The target is Cas2, a bacterial CRISPR-associated protein.

Target sequence: MANCYIINYDLRKSRDYDSLYAAIRSYGTYAKILESCWAVVSERSATEIRNHLQTVMDEDDGIFVVKSGGAAAWNNVICKNSWLKDNI

Starting nanobody, numbered sequentially along the chain: QVQLVESGGGSVQPGGSLRLSCVVSGYTFSIQTSGWFRQVPGKGLEWVSGIFASDGAAYYADSVKGRFTISQDNAKNTVYLQMNSLKPEDTAMYYCAALFQYSEYSRGKIYWGKGTQVTVSS

Predicted starting complex, target first:
């Protein structure tokens, strides 16, 4: 069963994090909500997603992965409104 | 001590294939996820592919999807990367990495191999 997960991070170093973004996109159904906030739809657990993404992050970077509860509100997000309406 | 040893690199022409292997040894905890990364000299490390140890579900960067296949043989403690339809831009040092989770609420430890060179040129 697939769930929508909200992925939040704080990146501590001033470096190229393209691999992190590629790993998030690899879930296939995804959206960038804000500069440090994405959503993915996946059958993986929150722990599995965190573990995967930690391989593309520095040890001192922060990451928080939470299953969407379905209730949400937003404004001026990067992704399309329709994506969030359909998946969150 | 945990060791990851890559092999299978080499030189091929564009369109060729290579199969990389990564043998993982010296561990007492379960592997949670493993993957392949690559690096061109003077550039940052690029994530290529990952696999979840529990069920073998595989994930890929867009640049390699459809051409590369990651797999595992848990009985041999080995992770593989089958690389087909190789392009000059795939030329890099390839590293394997594995994450060991010590508890659900603490960060696991990531171990890296020393790398194996892949060169794609005519």

All structures and changes in binding described here are computer predictions rather than lab measurements.

The first step combines Phe52Leu in the nanobody's CDR2 with Tyr105Phe in CDR3, and ranks far lower than the starting design. Phe52 normally rests against the target's Arg44, Glu48 and His52, whereas Tyr105 has no consistent contact. The variant cannot be placed reliably on the target. Losing the flat aromatic ring at 52 is the likelier cause, although the two edits are not separated.

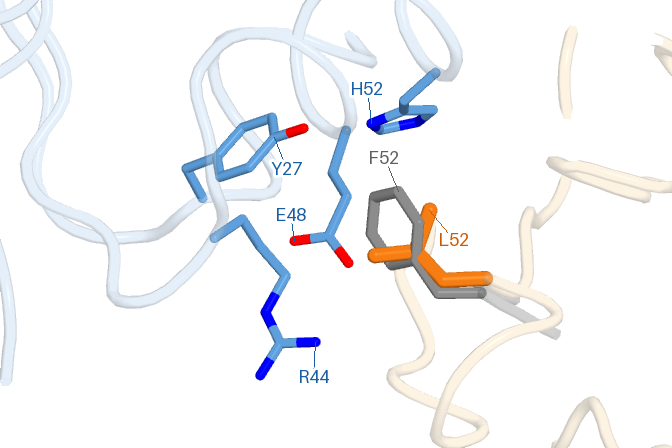
Phe52Leu beside target Tyr27, Arg44, Glu48 and His52, with the old side chain gray, the new one orange and target residues blue. Dashes in these pictures mark polar contacts in a single prediction; the discussion ignores those that don't recur across predictions.

Leu99Thr, in CDR3, is predicted to diminish binding. Leucine packs against the target's Asn51 and Thr55, but the shorter threonine only grazes Thr55. The binder's Gln32 picks up a hydrogen bond to Asn51, while its Trp47 loses packing against target Ser19. Position 99 probably needs more reach than threonine offers.

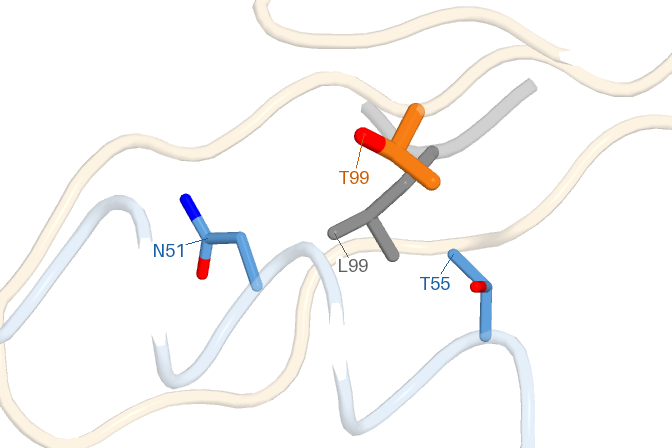
Leu99Thr with target Asn51 and Thr55.

Next come Phe52Tyr and the CDR3 edit Ile110Leu, which together rank lower. Tyrosine keeps the ring's contacts and adds a hydrogen bond to target Tyr27, and Leu110 sits on target Thr55 just as isoleucine does. Among the shifts elsewhere, the binder's Gln101 loses its hydrogen bond to target Asn51, and its Arg107 trades packing on target Gln54 for a hydrogen bond to the Glu59 backbone. These exchanges do not clearly explain the drop.

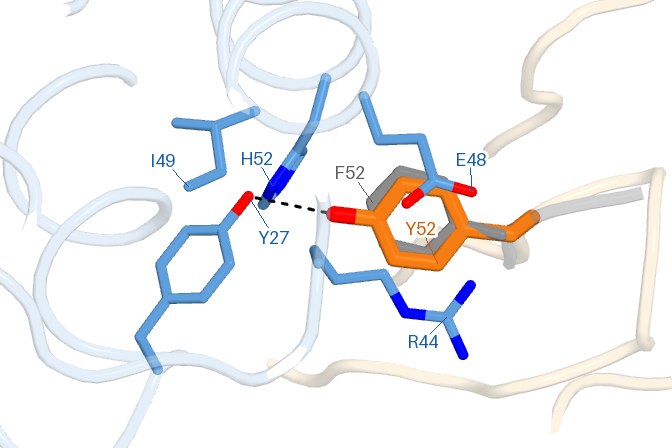
Phe52Tyr among target Tyr27, Arg44, Glu48, Ile49 and His52.

With Phe52Asn and Asp55Glu, both in CDR2, predicted binding diminishes sharply. Asp55 forms a salt bridge with target Arg44, which also lies against Phe52. Glutamate keeps the charge on a longer arm, while asparagine replaces the ring with a small polar group. No dependable binding pose emerges, perhaps because both holds on Arg44 are disturbed at once.

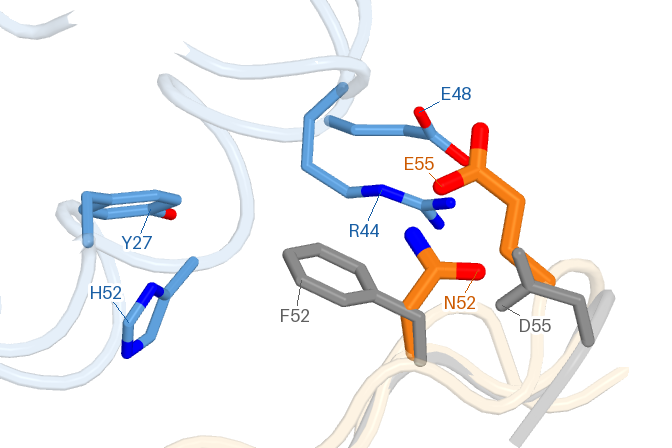
Phe52Asn and Asp55Glu laid onto the earlier design's pose, near target Tyr27, Arg44, Glu48 and His52.

Tyr59Phe, also in CDR2, leaves the ranking essentially unchanged. The ring still packs on target Ser26 and Tyr27 and now reaches Arg44 and His52 too, while the binder's Gln101 loses its hydrogen bond to Asn51. The hydroxyl looks dispensable. The starting sequence remains the working design.

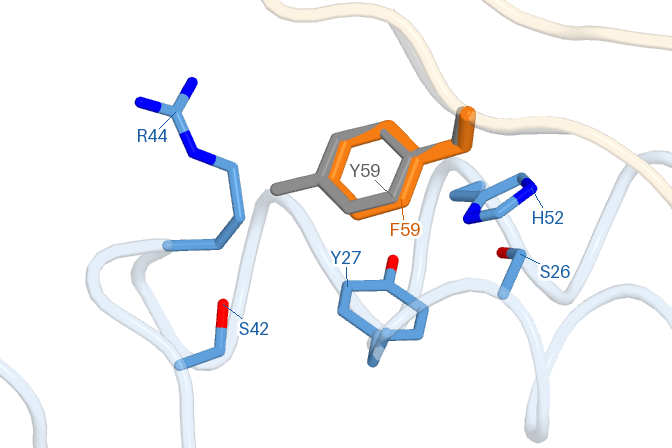
Tyr59Phe with target Ser26, Tyr27, Ser42, Arg44 and His52.

Ala53Gly ranks about level with the working design and is not kept. Neither residue makes a lasting target contact at this CDR2 position. The neighboring Ser54 gains a hydrogen bond to target Glu48, possibly because glycine loosens the loop, but no predicted benefit follows.

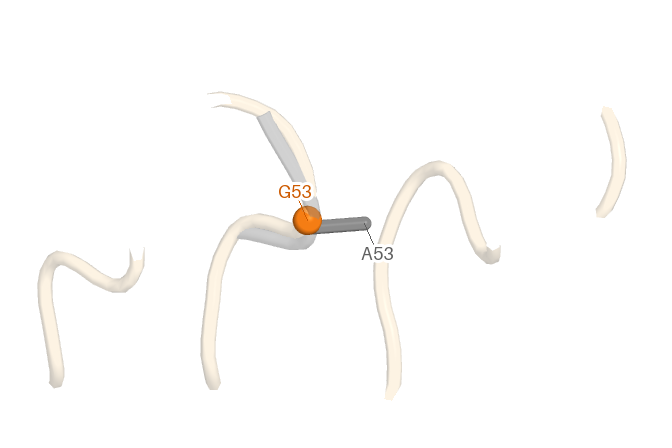
Ala53Gly, with no target residue near enough to draw.

Pairing Phe52Leu with Glu104Asp in CDR3 ranks far lower. In the working design, Glu104 hydrogen-bonds to target Thr47 and has a backbone hydrogen bond with target Arg50. This step shortens that side chain and again removes the ring from the Arg44, Glu48 and His52 patch. The placement of the nanobody becomes uncertain, and either edit could be responsible.

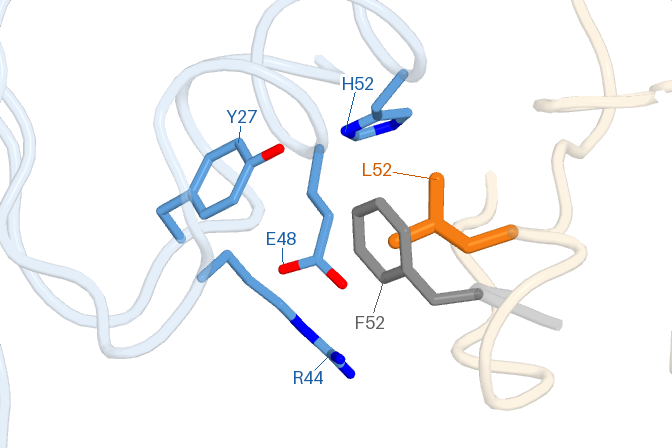
Phe52Leu next to target Tyr27, Arg44, Glu48 and His52.

Leu99Gln is predicted to boost binding. Glutamine retains leucine's packing against target Asn51 and Thr55, and its amide adds a hydrogen bond to the Asn51 backbone. Nearby CDR3 contacts change as well: Tyr102 settles against target Thr47 and Asn51, Ser103 gains a backbone hydrogen bond with Arg50, and Gln101 gives up its bond to Asn51. A side chain with both reach and a polar tip plausibly suits this polar helix face. Gln99 enters the working design.

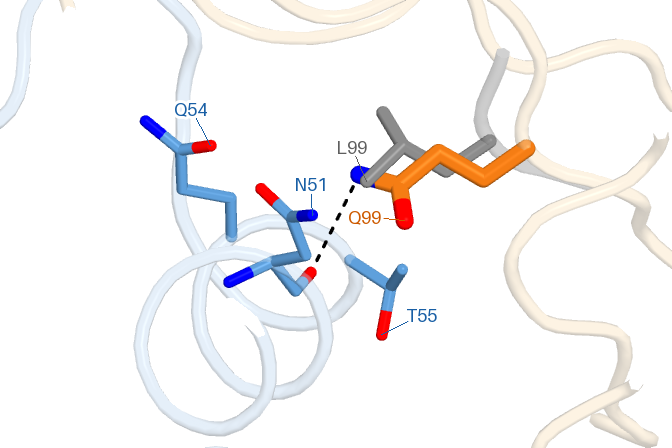
Leu99Gln with target Asn51, Gln54 and Thr55.

The following step, Glu104Leu, ranks far lower. The backbone hydrogen bond with target Arg50 disappears, the nanobody docks in a different pose, and Leu104 merely brushes target Glu59. Leucine has the same backbone groups as glutamate, so the effect is probably indirect: a hydrophobic side chain may favor another arrangement of the loop.

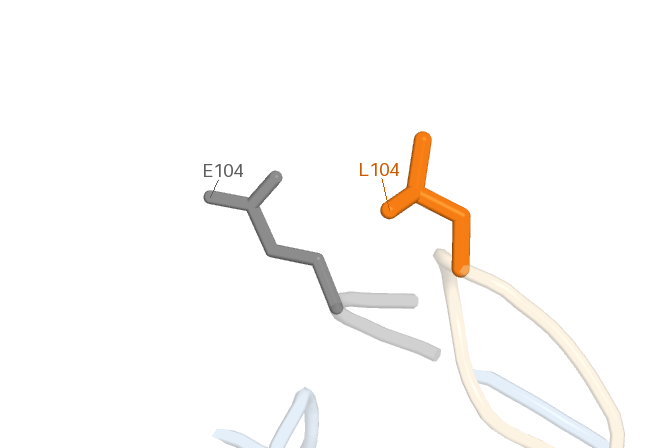
Glu104Leu, with the old binder laid onto the new pose and no target residue close enough to draw.

Ala57Gly in CDR2, together with the reversion Gln99Leu, is predicted to diminish binding. Position 57 only skims target Arg44 either way. Leu99 still packs on target Asn51 and Thr55 but cannot make glutamine's hydrogen bond, and the binder's Tyr102 comes away from Thr47 and Asn51. This largely undoes the changes that came with Gln99, so the reversion is the natural suspect, though the glycine may contribute.

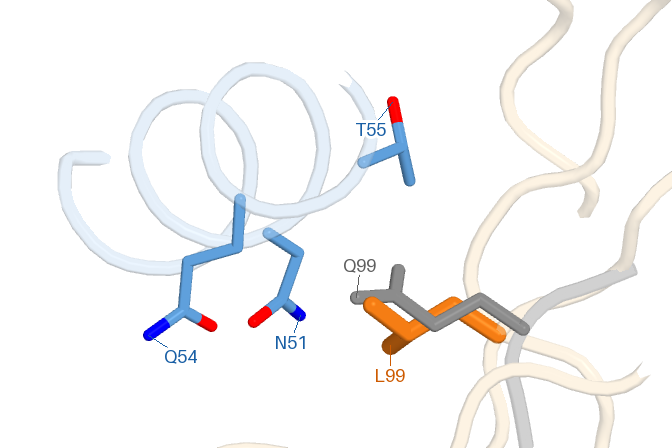
Gln99Leu beside target Asn51, Gln54 and Thr55.

Combining Ala57Asn with Glu104Asp ranks far lower. Asn57 has only a glancing contact with target Arg44, like alanine, and Asp104 keeps the backbone hydrogen bond with target Arg50 while adding a hydrogen bond to Thr47. The binder's Gln101 regains its bond to target Asn51, but Tyr102 loses its packing on Thr47 and Asn51. That loss may matter, yet the contacts hardly account for so large a fall.

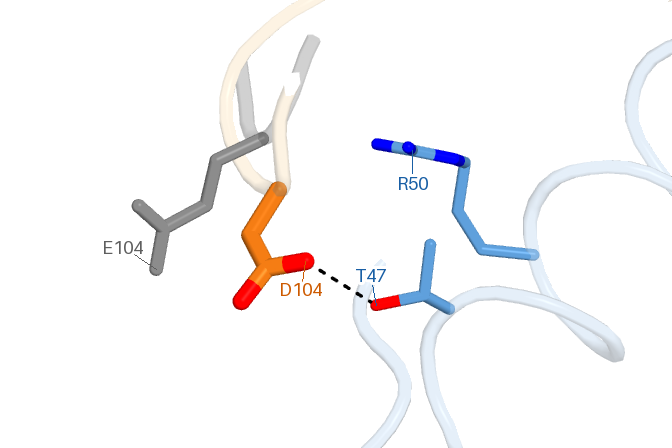
Glu104Asp with target Thr47 and Arg50.

When Phe52Leu is joined by Tyr102Arg in CDR3, the design ranks far lower. Two aromatic contacts are replaced together: Phe52 on target Arg44, Glu48 and His52, and Tyr102 on target Thr47 and Asn51. No convincing pose is found. Leu52 has now given this result with three different partners, which casts suspicion on the edit they share.

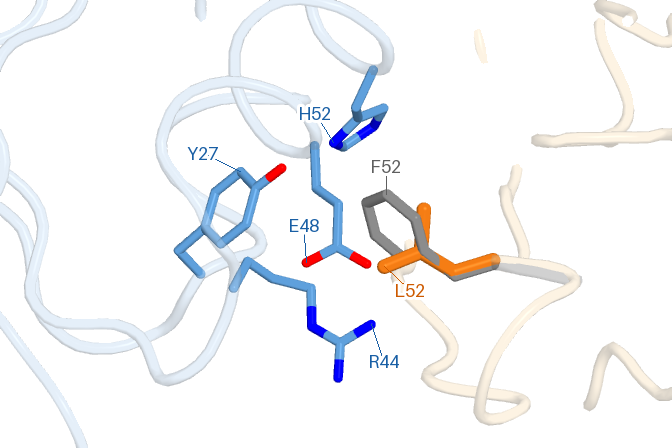
Phe52Leu laid onto the earlier design's pose, by target Tyr27, Arg44, Glu48 and His52.

Phe52Asp, made alone, greatly diminishes predicted binding and leaves the nanobody without a reliable pose. Here the effect belongs to position 52. Aspartate might seem a good partner for target Arg44, but it also brings a negative charge close to Glu48 and gives up the broad surface that lies against His52. The patch appears to need a ring more than another charge.

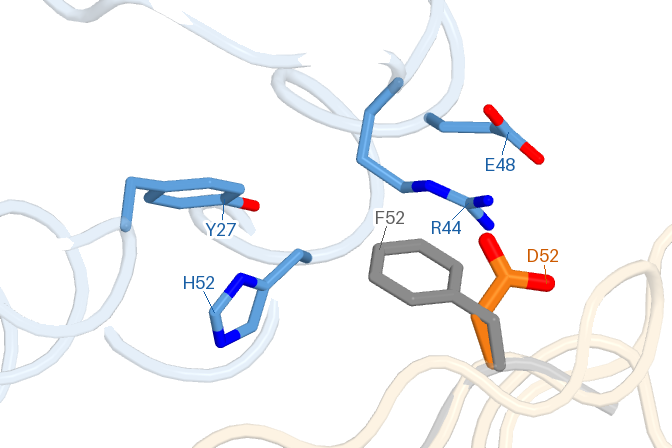
Phe52Asp laid onto the earlier design's pose, with target Tyr27, Arg44, Glu48 and His52.

Phe52Met plus Tyr105Val ranks far below the working design. Tyr105 only grazes target Arg50, so little direct contact is at stake there, though it could help shape CDR3. Methionine is large and hydrophobic, but flexible and without a flat face to offer target Arg44 and His52. The pose is again unresolved, which suggests that hydrophobic bulk is not enough at 52.

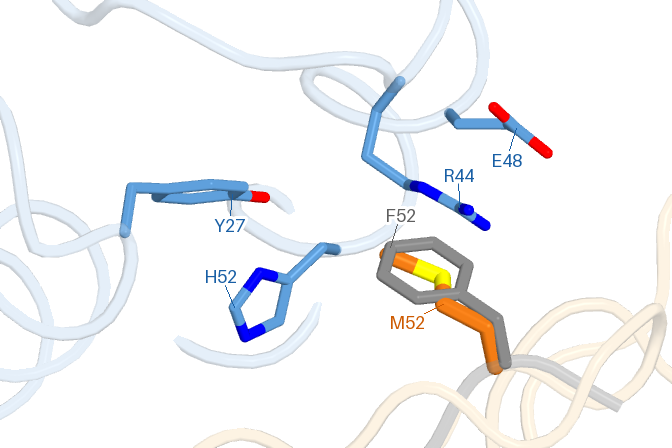
Phe52Met near target Tyr27, Arg44, Glu48 and His52.

Two CDR1 edits, Thr33Tyr and Ser34Thr, together rank higher. Thr33 scarcely reaches target Thr55, whereas Tyr33 packs on both Thr55 and His52 and hydrogen-bonds to His52. Position 34 has no regular target contact before or after. Elsewhere, the binder's Ser106 gains a backbone hydrogen bond with target Arg50, and Trp47 loses its packing on Ser19. Filling the space beside His52 is the likely benefit, although a supporting role for Thr34 cannot be excluded. Both edits join the working design.

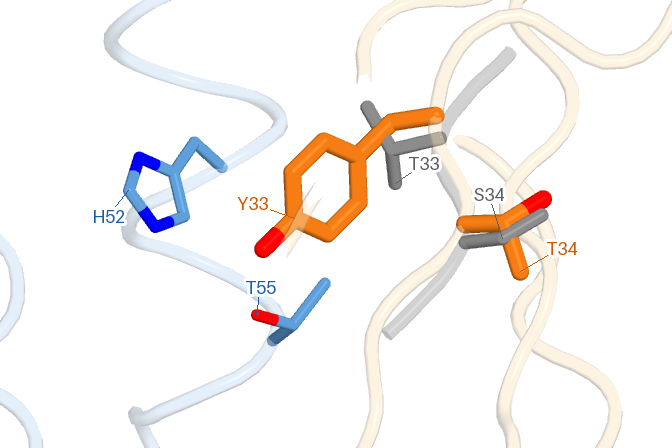
Thr33Tyr and Ser34Thr with target His52 and Thr55.

For Phe52Val with Asp55Glu, the prediction is greatly diminished binding, with no trustworthy pose. Short, branched valine probably cannot span target Arg44, Glu48 and His52, and the longer acid may alter the salt bridge with Arg44. The new CDR1 contacts evidently do not compensate.

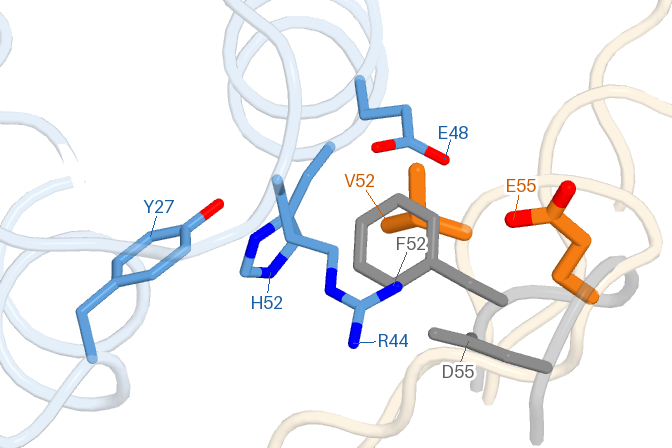
Phe52Val and Asp55Glu near target Tyr27, Arg44, Glu48 and His52.

Glu104Arg makes no appreciable difference to the ranking, so Glu104 stays. The backbone hydrogen bond with target Arg50 survives the charge reversal, which argues that a negative charge is not required. Set beside the leucine and aspartate variants, this suggests that a long, polar side chain suits the position, although aspartate was only tried alongside other edits.

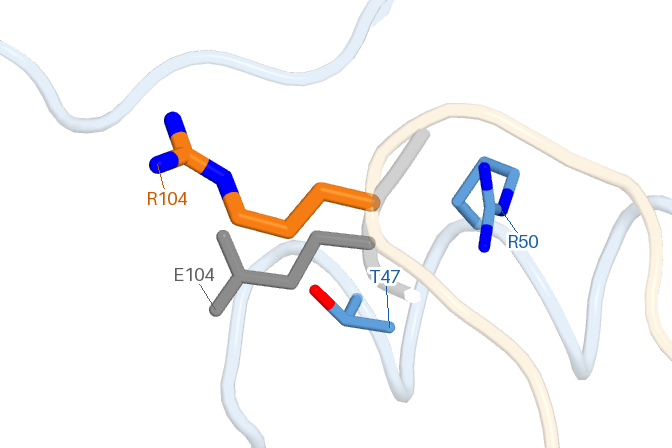
Glu104Arg beside target Thr47 and Arg50.

Phe52Tyr on its own ranks lower. The ring still packs on target Arg44 and Glu48, and the residue gains hydrogen bonds to Tyr27 and the Glu48 backbone, but its packing against His52 is lost. Fitting the hydroxyl may shift the ring or carry a cost in shedding water. The earlier Tyr52 variant kept the His52 contact and also fell, so that loss is unlikely to be the whole explanation.

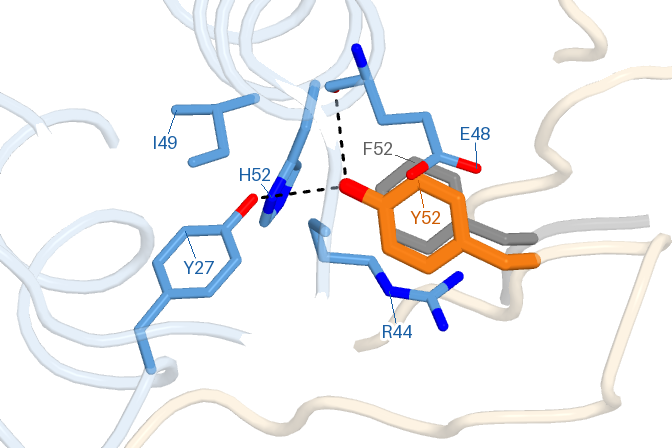
Phe52Tyr surrounded by target Tyr27, Arg44, Glu48, Ile49 and His52.

Tyr33Ile combined with Gln99Leu is predicted to boost binding. Ile33 keeps the packing on target His52 but gives up tyrosine's hydrogen bond and its contact with Thr55. Gln99, which in the working design touches target Asn51 but no longer Thr55, becomes a leucine that packs on both, at the cost of the bond to the Asn51 backbone. The binder's Trp47 recovers its packing on target Ser19, and Ser106 loses its bond with Arg50. Since Leu99 ranks below glutamine in the earlier background, the gain may come from Ile33 or from how the two hydrophobic side chains fit together. Both edits are carried forward.

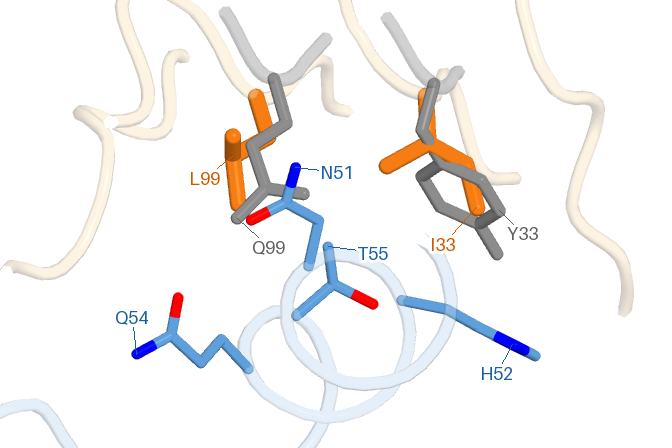
Gln99Leu and Tyr33Ile with target Asn51, His52, Gln54 and Thr55.

This is the best design overall. It ranks far higher than the start and has a confidently predicted interface, yet with position 99 back to leucine it differs only by Thr33Ile and Ser34Thr.

Final sequence: QVQLVESGGGSVQPGGSLRLSCVVSGYTFSIQITGWFRQVPGKGLEWVSGIFASDGAAYYADSVKGRFTISQDNAKNTVYLQMNSLKPEDTAMYYCAALFQYSEYSRGKIYWGKGTQVTVSS

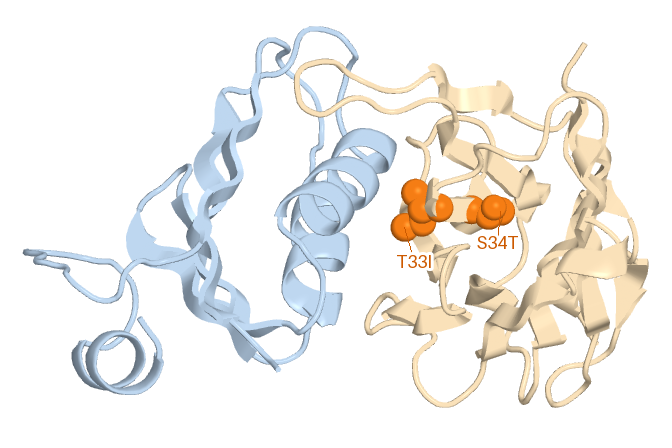
The final complex, with the target pale blue, the binder pale orange and side chains that differ from the start shown as orange spheres.

The predictions favor a binder that covers the target helix around Asn51, His52 and Thr55 with well-fitted hydrophobic side chains. The clearest preference is for phenylalanine at binder position 52, against target Arg44, Glu48 and His52. Position 33 appears to benefit from a side chain large enough to pack on His52, with isoleucine accompanied by Thr34 and Leu99 in the best design. Position 99 needs to reach Asn51, and whether leucine or glutamine does better seems to depend on its neighbors. An aromatic ring at 59, tyrosine or phenylalanine, covers target Ser26 and Tyr27, and a long polar residue at 104, glutamate or arginine, preserves the backbone bond with Arg50.

Other contacts persist from start to finish without being tested individually. The framework's Trp47 lies across target Ser19, Ala22, Ala23, Ser26, His52 and Val56, and Leu45 has a backbone hydrogen bond with Ser19. The binder's Phe37 and Ile110 meet target Thr55, Arg107 rests on Gln54 and Glu59, and Asp55 pairs with Arg44.

The predictions disfavor every replacement tried for Phe52, especially those without a ring, along with threonine at 99, leucine at 104 and possibly aspartate there too. They also give little reason to chase extra hydrogen bonds at the expense of packing.